# Antibody substitutions at the HmoA interface

The target was the heme-degrading monooxygenase HmoA from Thermomonosporaceae.

Target sequence: MAQVKVSARDTSQRSEIRVLVYLREPEGERGVIAEAYGRARELLEGTPGLRGDQLLRSVTDPRRFTLVMEWESRRAYAAWEKAHRERGHRSPLRPYQDRERPGGHYEVFALAAGRTFRQGDAVGVSP

Starting antibody Fv, numbered sequentially along each chain: VH: QVQLQETGGGLVQPGASMKLSCKASGFTINDYNIYWVRQRPGQGLEWVAWIEAGSDVSDYNDKVKGRATITRDTSSNTAYLQMSSLTSEDTAVYYCARLEIDKAYWGQGTTVTVSS VL: DIVLTQTPLTLPVSPGQRATISCRASQSGGYFGDIKIQWYQQKPGQPPKLLVYWTSKLASGVPARFSGSGSGTDFTLTIHPVEPEDFATYFCQQGSVLSLTFGGGTKLEIK

Co-folded model of the target and the binder:
């Protein structure tokens, strides 16, 4: 049986995980979320299965932030979260999570579809 | 209307295998996470397995990991739970469920009895 | 893993009274998330029925006499006033994206 070359598989079939952590900066406490994110990044260095993280700030409500974590798999995220939970570790961002948000103060998403555009990658390609 | 119906229960011998079916109607089974949850006689509920919407990603309770497999067949709109090496501790009513944040749909359950 | 401990195991009450059922989690949450509790009602020979999700929000069609509350490790389901149809077993549940954990149950009995 021929080995399947799956480099053309789209990302929705790999069950990559995005974790969105919703945050709100307390009144009069400028920069505390950015500072806590800096500490969180140091703790996350070298984490197996973590592909990246970003801190976003809402354009329309600048006191609202979202941490986005990019995990290669649900299993990788689960193993990491379980290990930290069992040790009693908590995110440096936990005090700033927006517990009044109607949809919850964090969410875990499976990547349903996506693509990354590269400069020049589509040069002269057929249809 | 959303419905789930389990079949495949019955009396089995220790060490045997079983395969339970969960037929969905009123929705496309591949669009939702599907769970198996069991309830031993006179006891509470215990999660067994789940399978992710739109993928083959699945996970299992440690008590059944290595001897359980959850699958889904989109053409028949049916999920399955297959378990091997059954013991009397596997005697339970097995429910399949579609569990969401604010909604839960459960089948009526199918009883598996592992005779000692 | 997070363990949910329900008390009491059996709760005798009379119709019209208040019933309070407790669920205690073995820890206050995970790395990011606070514990969020679902409450289920189960009558003999029937599957569970969702009453409350995310600790305090009522599922669709659930009477207002049911309410959930709590935070940290301590959560409650309150039924007030108790109606004859409320005699059943109640389970708390917490779940991450990866697994579900149920409490051992509380049987609400007629006094």
């Amino acid at each position: 049986m021929a080995q399947v070359k799956v480099s053309a598989r789209d990302t929705s079939q790999r069950s990559e995980i995005r974790v969105l952590v919703y945050l709100r900066e307390p009144e009069g406490e400028r920069g505390v979320i950015a500072e806590a994110y800096g500490r969180a990044r140091e703790l996350l260095e070298g984490t197996p299965g973590l592909r990246g993280d970003q801190l976003l700030r809402s354009v329309t409500d600048p006191r609202r932030f979202t941490l986005v974590m990019e995990w290669e798999s649900r299993r990788a995220y689960a193993a990491w979260e379980k290990a930290h939970r069992e040790r009693g570790h908590r995110s440096p961002l936990r005090p700033y999570q927006d517990r009044e948000r109607p949809g919850g103060h964090y969410e875990v998403f499976a990547l349903a579809a996506g693509r990354t555009f590269r400069q020049g990658d589509a040069v002269g390609v057929s249809p | 209307q959303v419905q789930l119906q389990e079949t495949g229960g019955g009396l089995v011998q220790p060490g045997a295998s079983m395969k339970l079916s969960c037929k969905a109607s009123g929705f496309t089974i591949n669009d939702y996470n599907i769970y198996w949850v069991r309830q031993r006689p006179g006891q509470g509920l215990e999660w067994v397995a789940w399978i992710e919407a739109g993928s083959d990603v699945s996970d299992y309770n440690d008590k059944v990991k290595g001897r359980a497999t959850i699958t889904r067949d989109t053409s028949s709109n049916t999920a399955y739970l297959q378990m091997s090496s059954l013991t009397s501790e596997d005697t339970a009513v097995y429910y399949c469920a579609r569990l969401e944040i604010d909604k839960a749909y459960w089948g009526q359950g199918t009883t598996v009895t592992v005779s000692s | 893993d997070i363990v949910l401990t329900q008390t009491p195991l059996t709760l005798p009450v009379s119709p019209g009274q208040r019933a309070t059922i407790s669920c205690r989690a073995s820890q206050s949450g995970g790395y990011f998330g606070d514990i969020k509790i679902q409450w289920y009602q189960q009558k003999p020979g029937q599957p569970p029925k969702l009453l409350v999700y995310w600790t305090s929000k009522l599922a669709s069609g659930v009477p207002a006499r049911f309410s959930g509350s709590g935070s940290g490790t301590d959560f409650t389901l309150t039924i007030h006033p108790v109606e004859p149809e409320d005699f059943a077993t109640y389970f708390c549940q917490q779940g991450s994206v990866l697994s579900l954990t149920f409490g051992g149950g509380t049987k609400l009995e007629i006094k």

All structures and binding effects described here came from computation alone, with nothing measured.

## CDR-L1 beside target R85 and R94

With light G30Y, the antibody was predicted to bind about as well as the starting design, which served as the baseline. The glycine had made a backbone hydrogen bond to target R94. Tyrosine kept it and laid its ring against target E81 and R85, while heavy E52 lost its packing against target R74. There was evidently room for a ring, but the added surface brought no clear benefit, and glycine stayed.

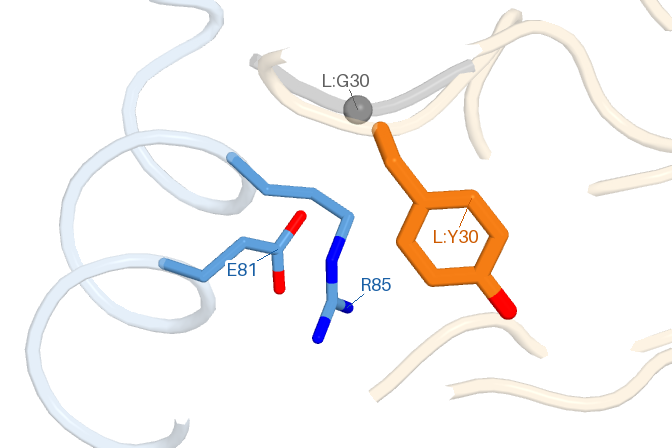
Light G30Y beside target E81 and R85, with the old side chain in gray, the new one in orange and target residues in blue. These views use one predicted model apiece and draw its polar contacts as dashes; the text follows the consensus of the predictions, so the two can differ.

For the light D34L mutant, predicted affinity fell far below the baseline. The aspartate had formed salt bridges with target R94 and R99, and it met target H105 through both packing and a backbone hydrogen bond. Leucine is of similar size but offers the arginines no countercharge. The mutant could not be placed reliably on the target, so its contacts were unknown, but losing the salt bridges was the likely cause. The aspartate was retained.

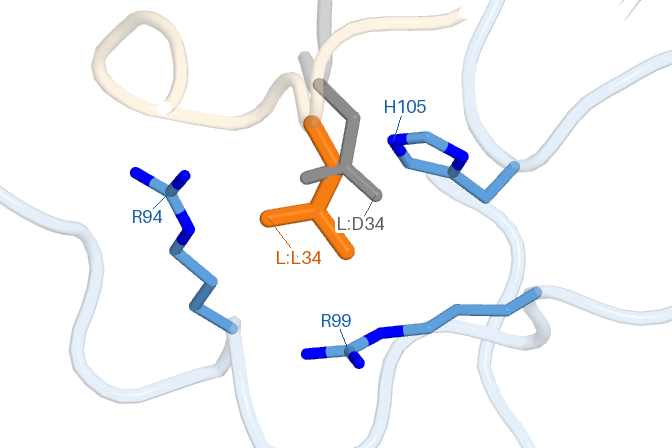
Light D34L with target R94, R99 and H105.

## CDR-H2 near target R74 and S15

Given heavy W50F, modelled binding stayed roughly level. Tryptophan had rested against target R74, and phenylalanine did the same, although elsewhere light Q27 stopped packing against target R85. Either aromatic face can lie along an arginine side chain, which probably explained why the smaller ring sufficed. The baseline kept its tryptophan.

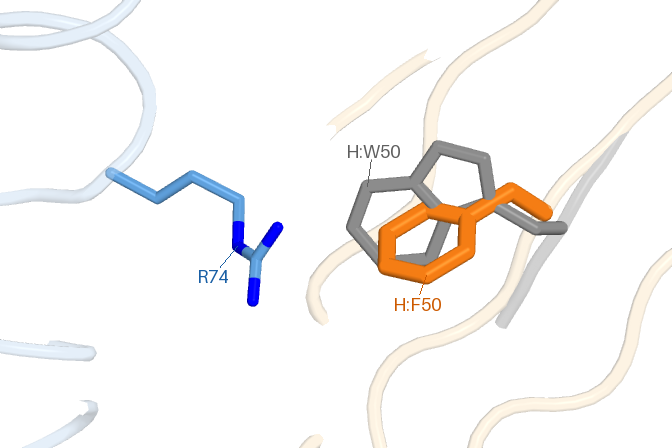
Heavy W50F next to target R74.

The heavy S55D mutant showed essentially unchanged predicted binding. Serine had no consistent contact with the target, and aspartate only grazed target S15. Light L98 picked up a contact with target Y77, but the new carboxylate found no positive partner, and the substitution was not adopted.

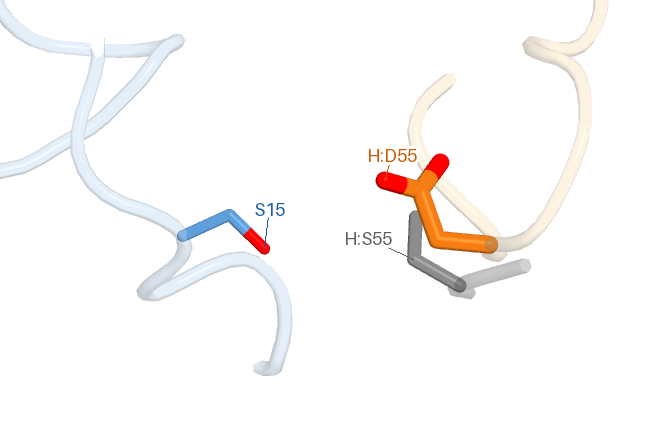
Heavy S55D near target S15.

What heavy S55G did, basically, was leave predicted binding where it was. Like serine, glycine made no lasting contact. Heavy S58 gained a backbone hydrogen bond to target R75, while light Q27 lost its packing against target R85. With serine, aspartate and glycine performing alike, this position seemed to lie outside the working interface, and it remained serine.

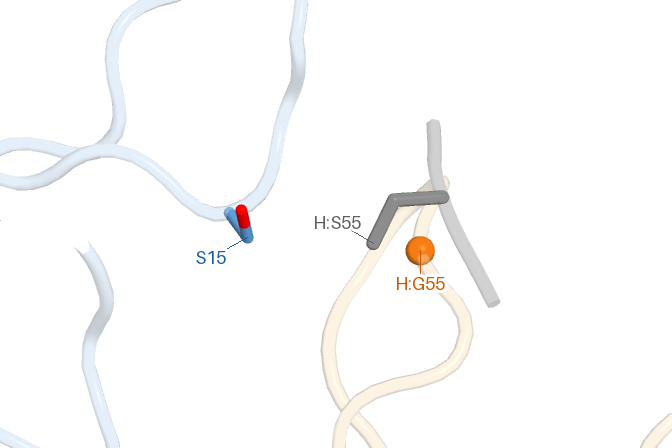
Heavy S55G near target S15.

## CDR-L3 and the center of CDR-L1

With light V97R, the antibody was expected to bind less avidly than the baseline. Valine had nestled against target R74 and V108. Arginine still touched R74 and made a backbone hydrogen bond to it, but it gave up V108 and put a positive charge close to that target arginine. Repulsion and the lost nonpolar contact plausibly outweighed the new bond, so valine stayed.

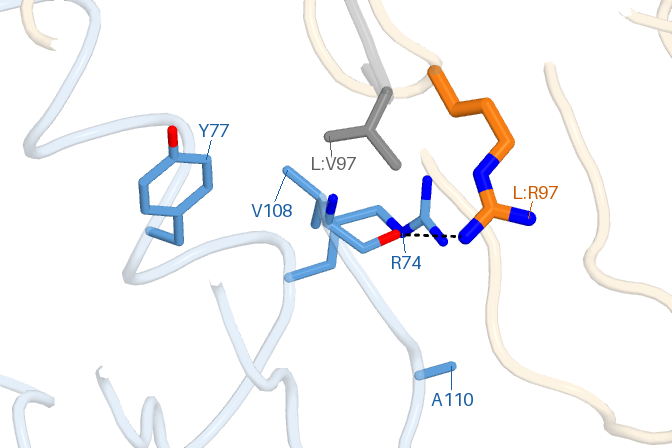
Light V97R among target R74, Y77, V108 and A110.

For the light Y31S mutant, computed affinity dropped sharply. Tyrosine had been surrounded by target W80, H84, H89, R90 and S91. Its backbone also hydrogen-bonded to target E81 and R94 and paired with the backbone of target S91. The serine mutant gave no dependable model of the complex. Serine can in principle make the same main-chain bonds, so the result suggested that the ring was needed to fill the pocket and hold the loop in place. The substitution was rejected.

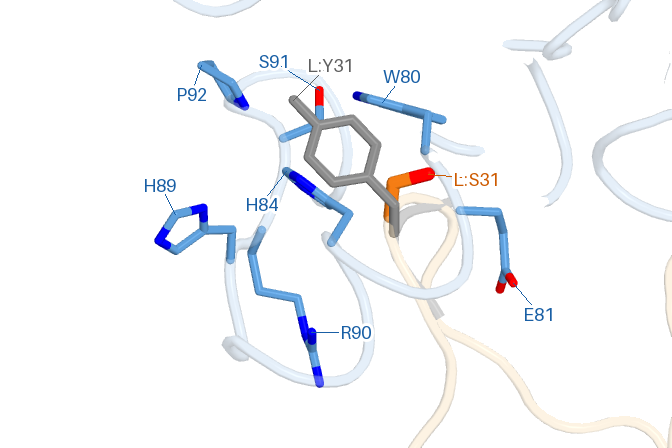
Light Y31S with target W80, E81, H84, H89, R90, S91 and P92.

Predicted binding, given light G29V, fell steeply. The glycine had contributed a backbone hydrogen bond to target R90, and with valine no trustworthy binding arrangement emerged. Glycine fits tight spaces and adopts backbone angles that a branched residue resists, so crowding or a distorted loop could have been responsible. The baseline kept the glycine.

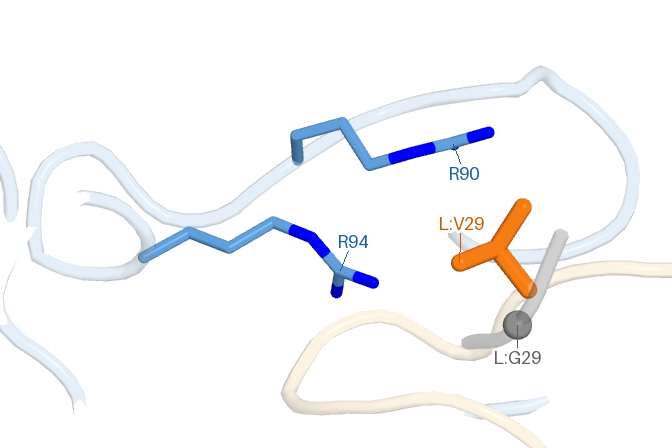
Light G29V near target R90 and R94.

## Heavy position 57 and the CDR-L1 loop

The heavy V57T mutant showed much the same modelled binding as the baseline. Valine had leaned on target S15, whereas threonine lay against target R74, and heavy E52 lost its own packing against that arginine. Threonine has nearly the shape of valine, and the swap appeared to rearrange minor contacts without net gain. It was not carried forward.

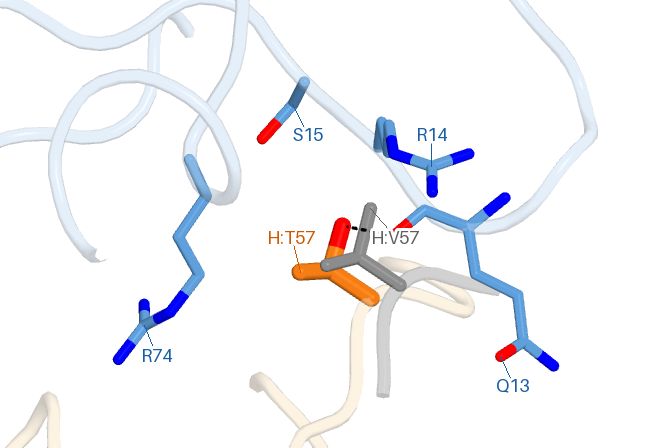
Heavy V57T with target Q13, R14, S15 and R74.

What heavy V57N did was likewise leave predicted binding about level. Asparagine only brushed target S15, where valine had made fuller contact. Since loosening that contact cost nothing evident, S15 was probably contributing little. Valine remained in the baseline.

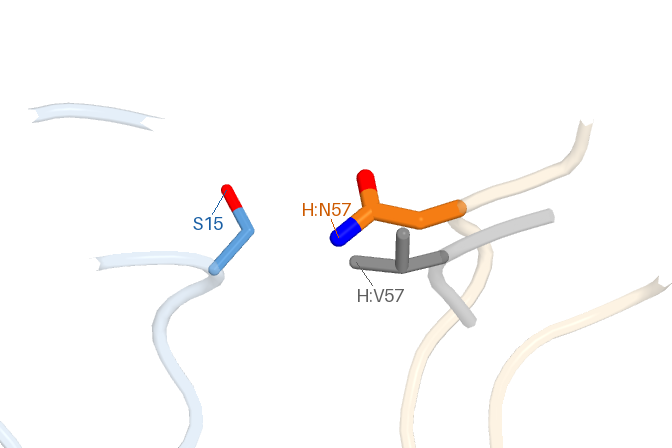
Heavy V57N beside target S15.

With light G33R, the antibody was predicted to bind more avidly. Glycine had offered just a backbone hydrogen bond to target R94. Arginine preserved it and added packing against target Y106, while neighboring light F32 gained packing against target Q97 and a backbone hydrogen bond to target H105. Farther away, heavy E52 lost its packing against target R74, and light D1 no longer sat close to the like charge of target E86.

The new arginine did come near target R85, another positive charge. Apparently the contact with the Y106 ring and the better seating of the loop more than paid for that. This mutant became the baseline.

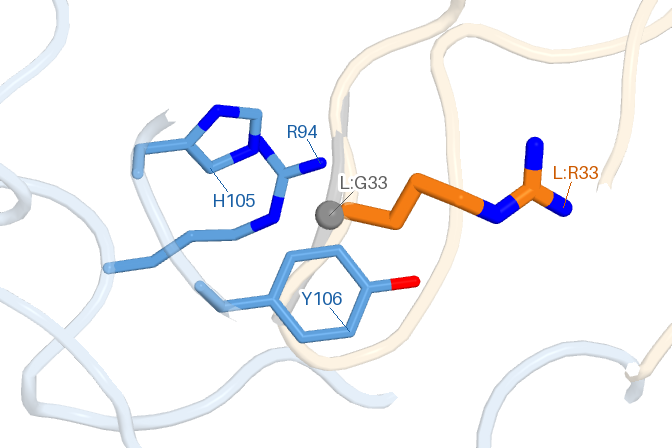
Light G33R with target R94, H105 and Y106.

For the light G29S mutant, predicted affinity fell relative to this new baseline. Serine kept the glycine's backbone hydrogen bond to target R90 and even added a side-chain bond to the same residue. Along the loop, however, light Y31 lost its backbone bond to target R94, and light F32 gained one to R94 while losing its packing against target Q97. Together with the larger setback from valine, this suggested that even a small side chain here disturbed the fit of the loop. Glycine was kept.

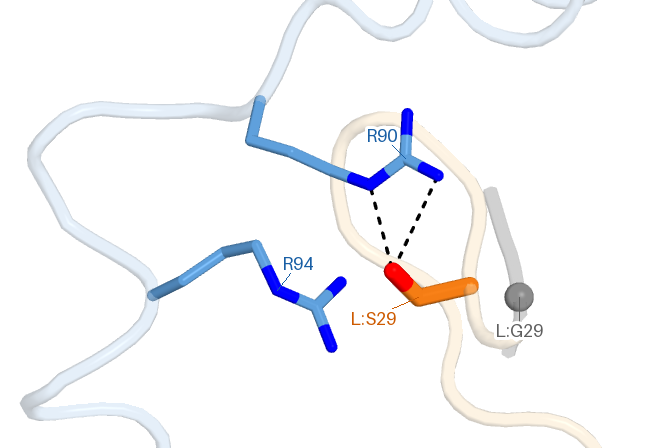
Light G29S near target R90 and R94.

Given heavy V57E, computed binding rose. In the current baseline the valine lay against target R74, and glutamate made only a glancing contact with it, so the contacts alone did not explain the gain. Attraction between the carboxylate and the arginine was a reasonable inference, as charges act beyond touching distance and neutral threonine and asparagine had not helped in the earlier background. The glutamate joined light R33 in the baseline.

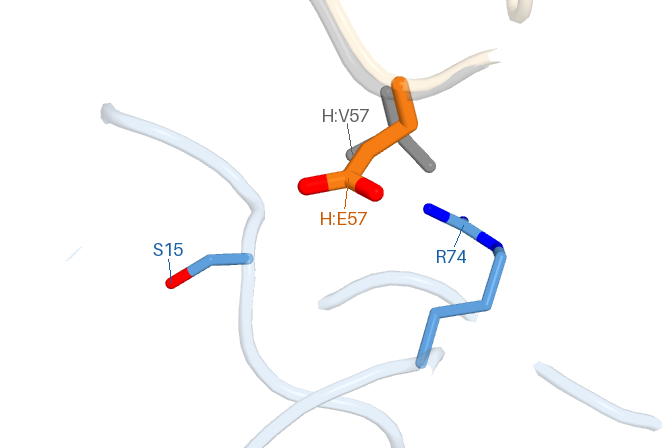
Heavy V57E with target S15 and R74.

The light D34P mutant showed far poorer predicted binding. In the baseline, aspartate still formed salt bridges with target R94 and R99, lay against R99 and H105, and made a backbone hydrogen bond to H105. With proline, the position of the antibody on the target became uncertain. Proline restricts the backbone and lacks an amide hydrogen, but leucine had fared similarly without those drawbacks, so the missing negative charge was the simplest shared explanation. Aspartate stayed.

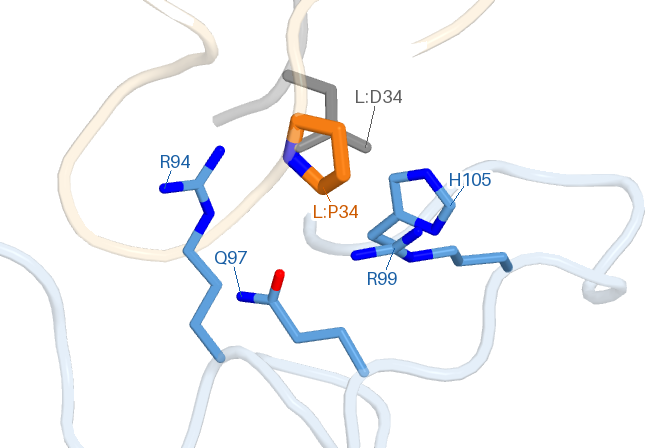
Light D34P with target R94, Q97, R99 and H105.

What light Y31W did, basically, was boost predicted binding. Tryptophan retained the tyrosine's contacts with target W80, H84, H89, R90 and S91, along with the backbone bonds to S91 and R94. Its larger ring system also reached target A40 and L44, suggesting that tyrosine had left nonpolar space unfilled. That fitted the heavy loss seen with serine.

The surroundings adjusted too. Light F32 traded target L67 and S91 for Y77, and light G30 lost a backbone hydrogen bond to target R90. Light Q27 gained a hydrogen bond to target R85, and light D1 a backbone bond to target E86. The tryptophan was carried forward alongside light R33 and heavy E57.

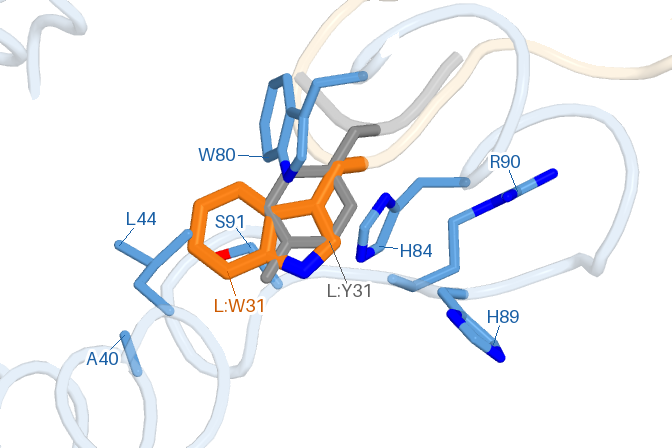
Light Y31W among target A40, L44, W80, H84, H89, R90 and S91.

## The flanks of CDR-L1 and CDR-L3

With light I35F, the antibody was expected to bind much as before. Isoleucine had made no persistent target contact. Phenylalanine reached target R85, but adjacent light D34 lost its backbone hydrogen bond to target H105. The gain and loss may have offset each other, and the baseline kept isoleucine.

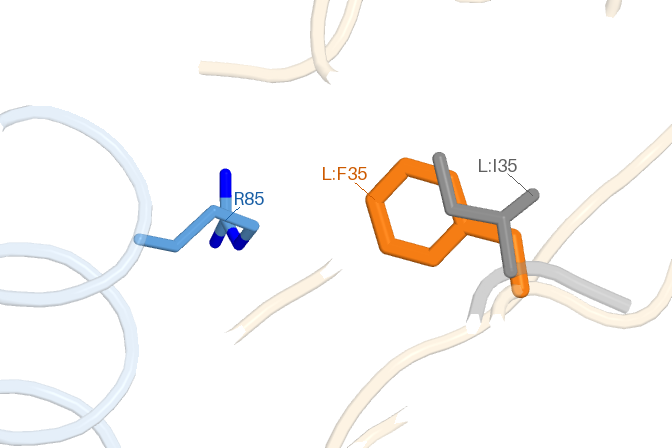
Light I35F beside target R85.

For the light L98F mutant, predicted affinity stayed about level with the baseline. Leucine had lain across target R74, R75 and A78. Phenylalanine held on to R74 but exchanged the others for target Y77. This helical surface seemed to accept either hydrophobic side chain without rewarding the larger one, so leucine stayed.

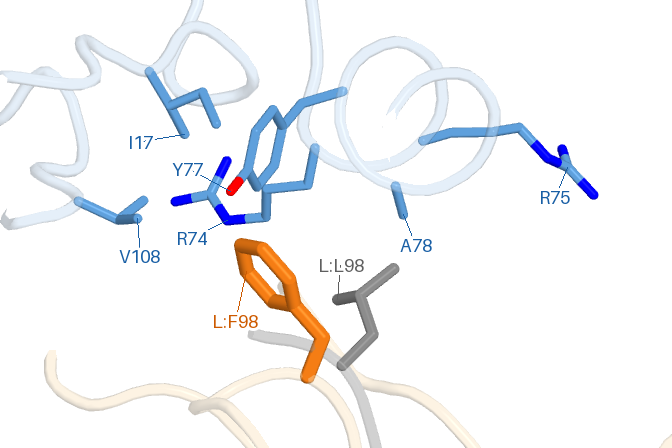
Light L98F with target I17, R74, R75, Y77, A78 and V108.

## The complete interface

The best design combined light G33R, heavy V57E and light Y31W, and its predicted binding was far better than that of the starting antibody.

Final sequence: VH: QVQLQETGGGLVQPGASMKLSCKASGFTINDYNIYWVRQRPGQGLEWVAWIEAGSDESDYNDKVKGRATITRDTSSNTAYLQMSSLTSEDTAVYYCARLEIDKAYWGQGTTVTVSS VL: DIVLTQTPLTLPVSPGQRATISCRASQSGGWFRDIKIQWYQQKPGQPPKLLVYWTSKLASGVPARFSGSGSGTDFTLTIHPVEPEDFATYFCQQGSVLSLTFGGGTKLEIK

Its interface was modelled with confidence. Heavy E57 now formed a salt bridge with target R74, and light R33 formed one with target E81. Neither had been evident when those substitutions were first made, so they supported a role for charge pairing without proving that it caused the earlier gains.

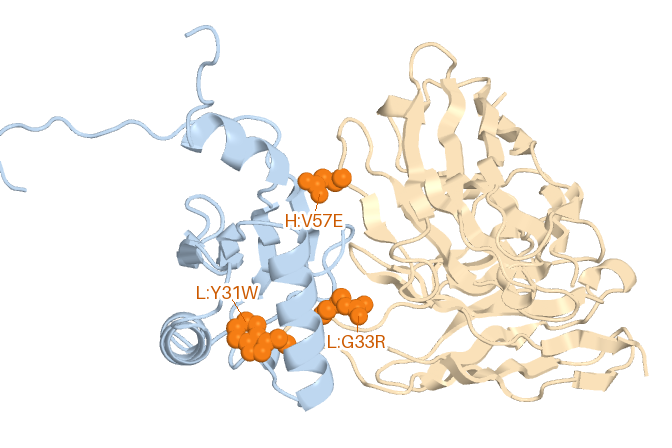
The final complex, with the target in pale blue, the antibody in pale orange and side chains that differ from the start as orange spheres.

## What HmoA wants from a binder

The predictions favored an interface carried mainly by CDR-L1. Light 31 needed a large aromatic, with tryptophan best among those tried, to fill the pocket running from target W80 and H84 to A40 and L44. Light 34 needed its acidic side chain facing target R94 and R99, and light 29 did best as glycine. At light 33, arginine was preferred over glycine, lying against target Y106 and within reach of E81. Light F32 sat among target V19, V21, Y77, W80 and Y106, which suggested keeping an aromatic there, though it was never varied.

Around target R74, the models favored negative charge, supplied by heavy E52 and E57, with nonpolar light V97 nearby against target Y77 and V108. Heavy 50 and 55 and light 30, 35 and 98 tolerated the substitutions tried but offered no clear gain.

The changes to avoid, on these predictions, were shrinking light 31, removing the charge at light 34, adding a side chain at light 29 and placing a positive charge at light 97 beside target R74. Extra contacts were a poor guide when they came at the expense of the existing fit of CDR-L1.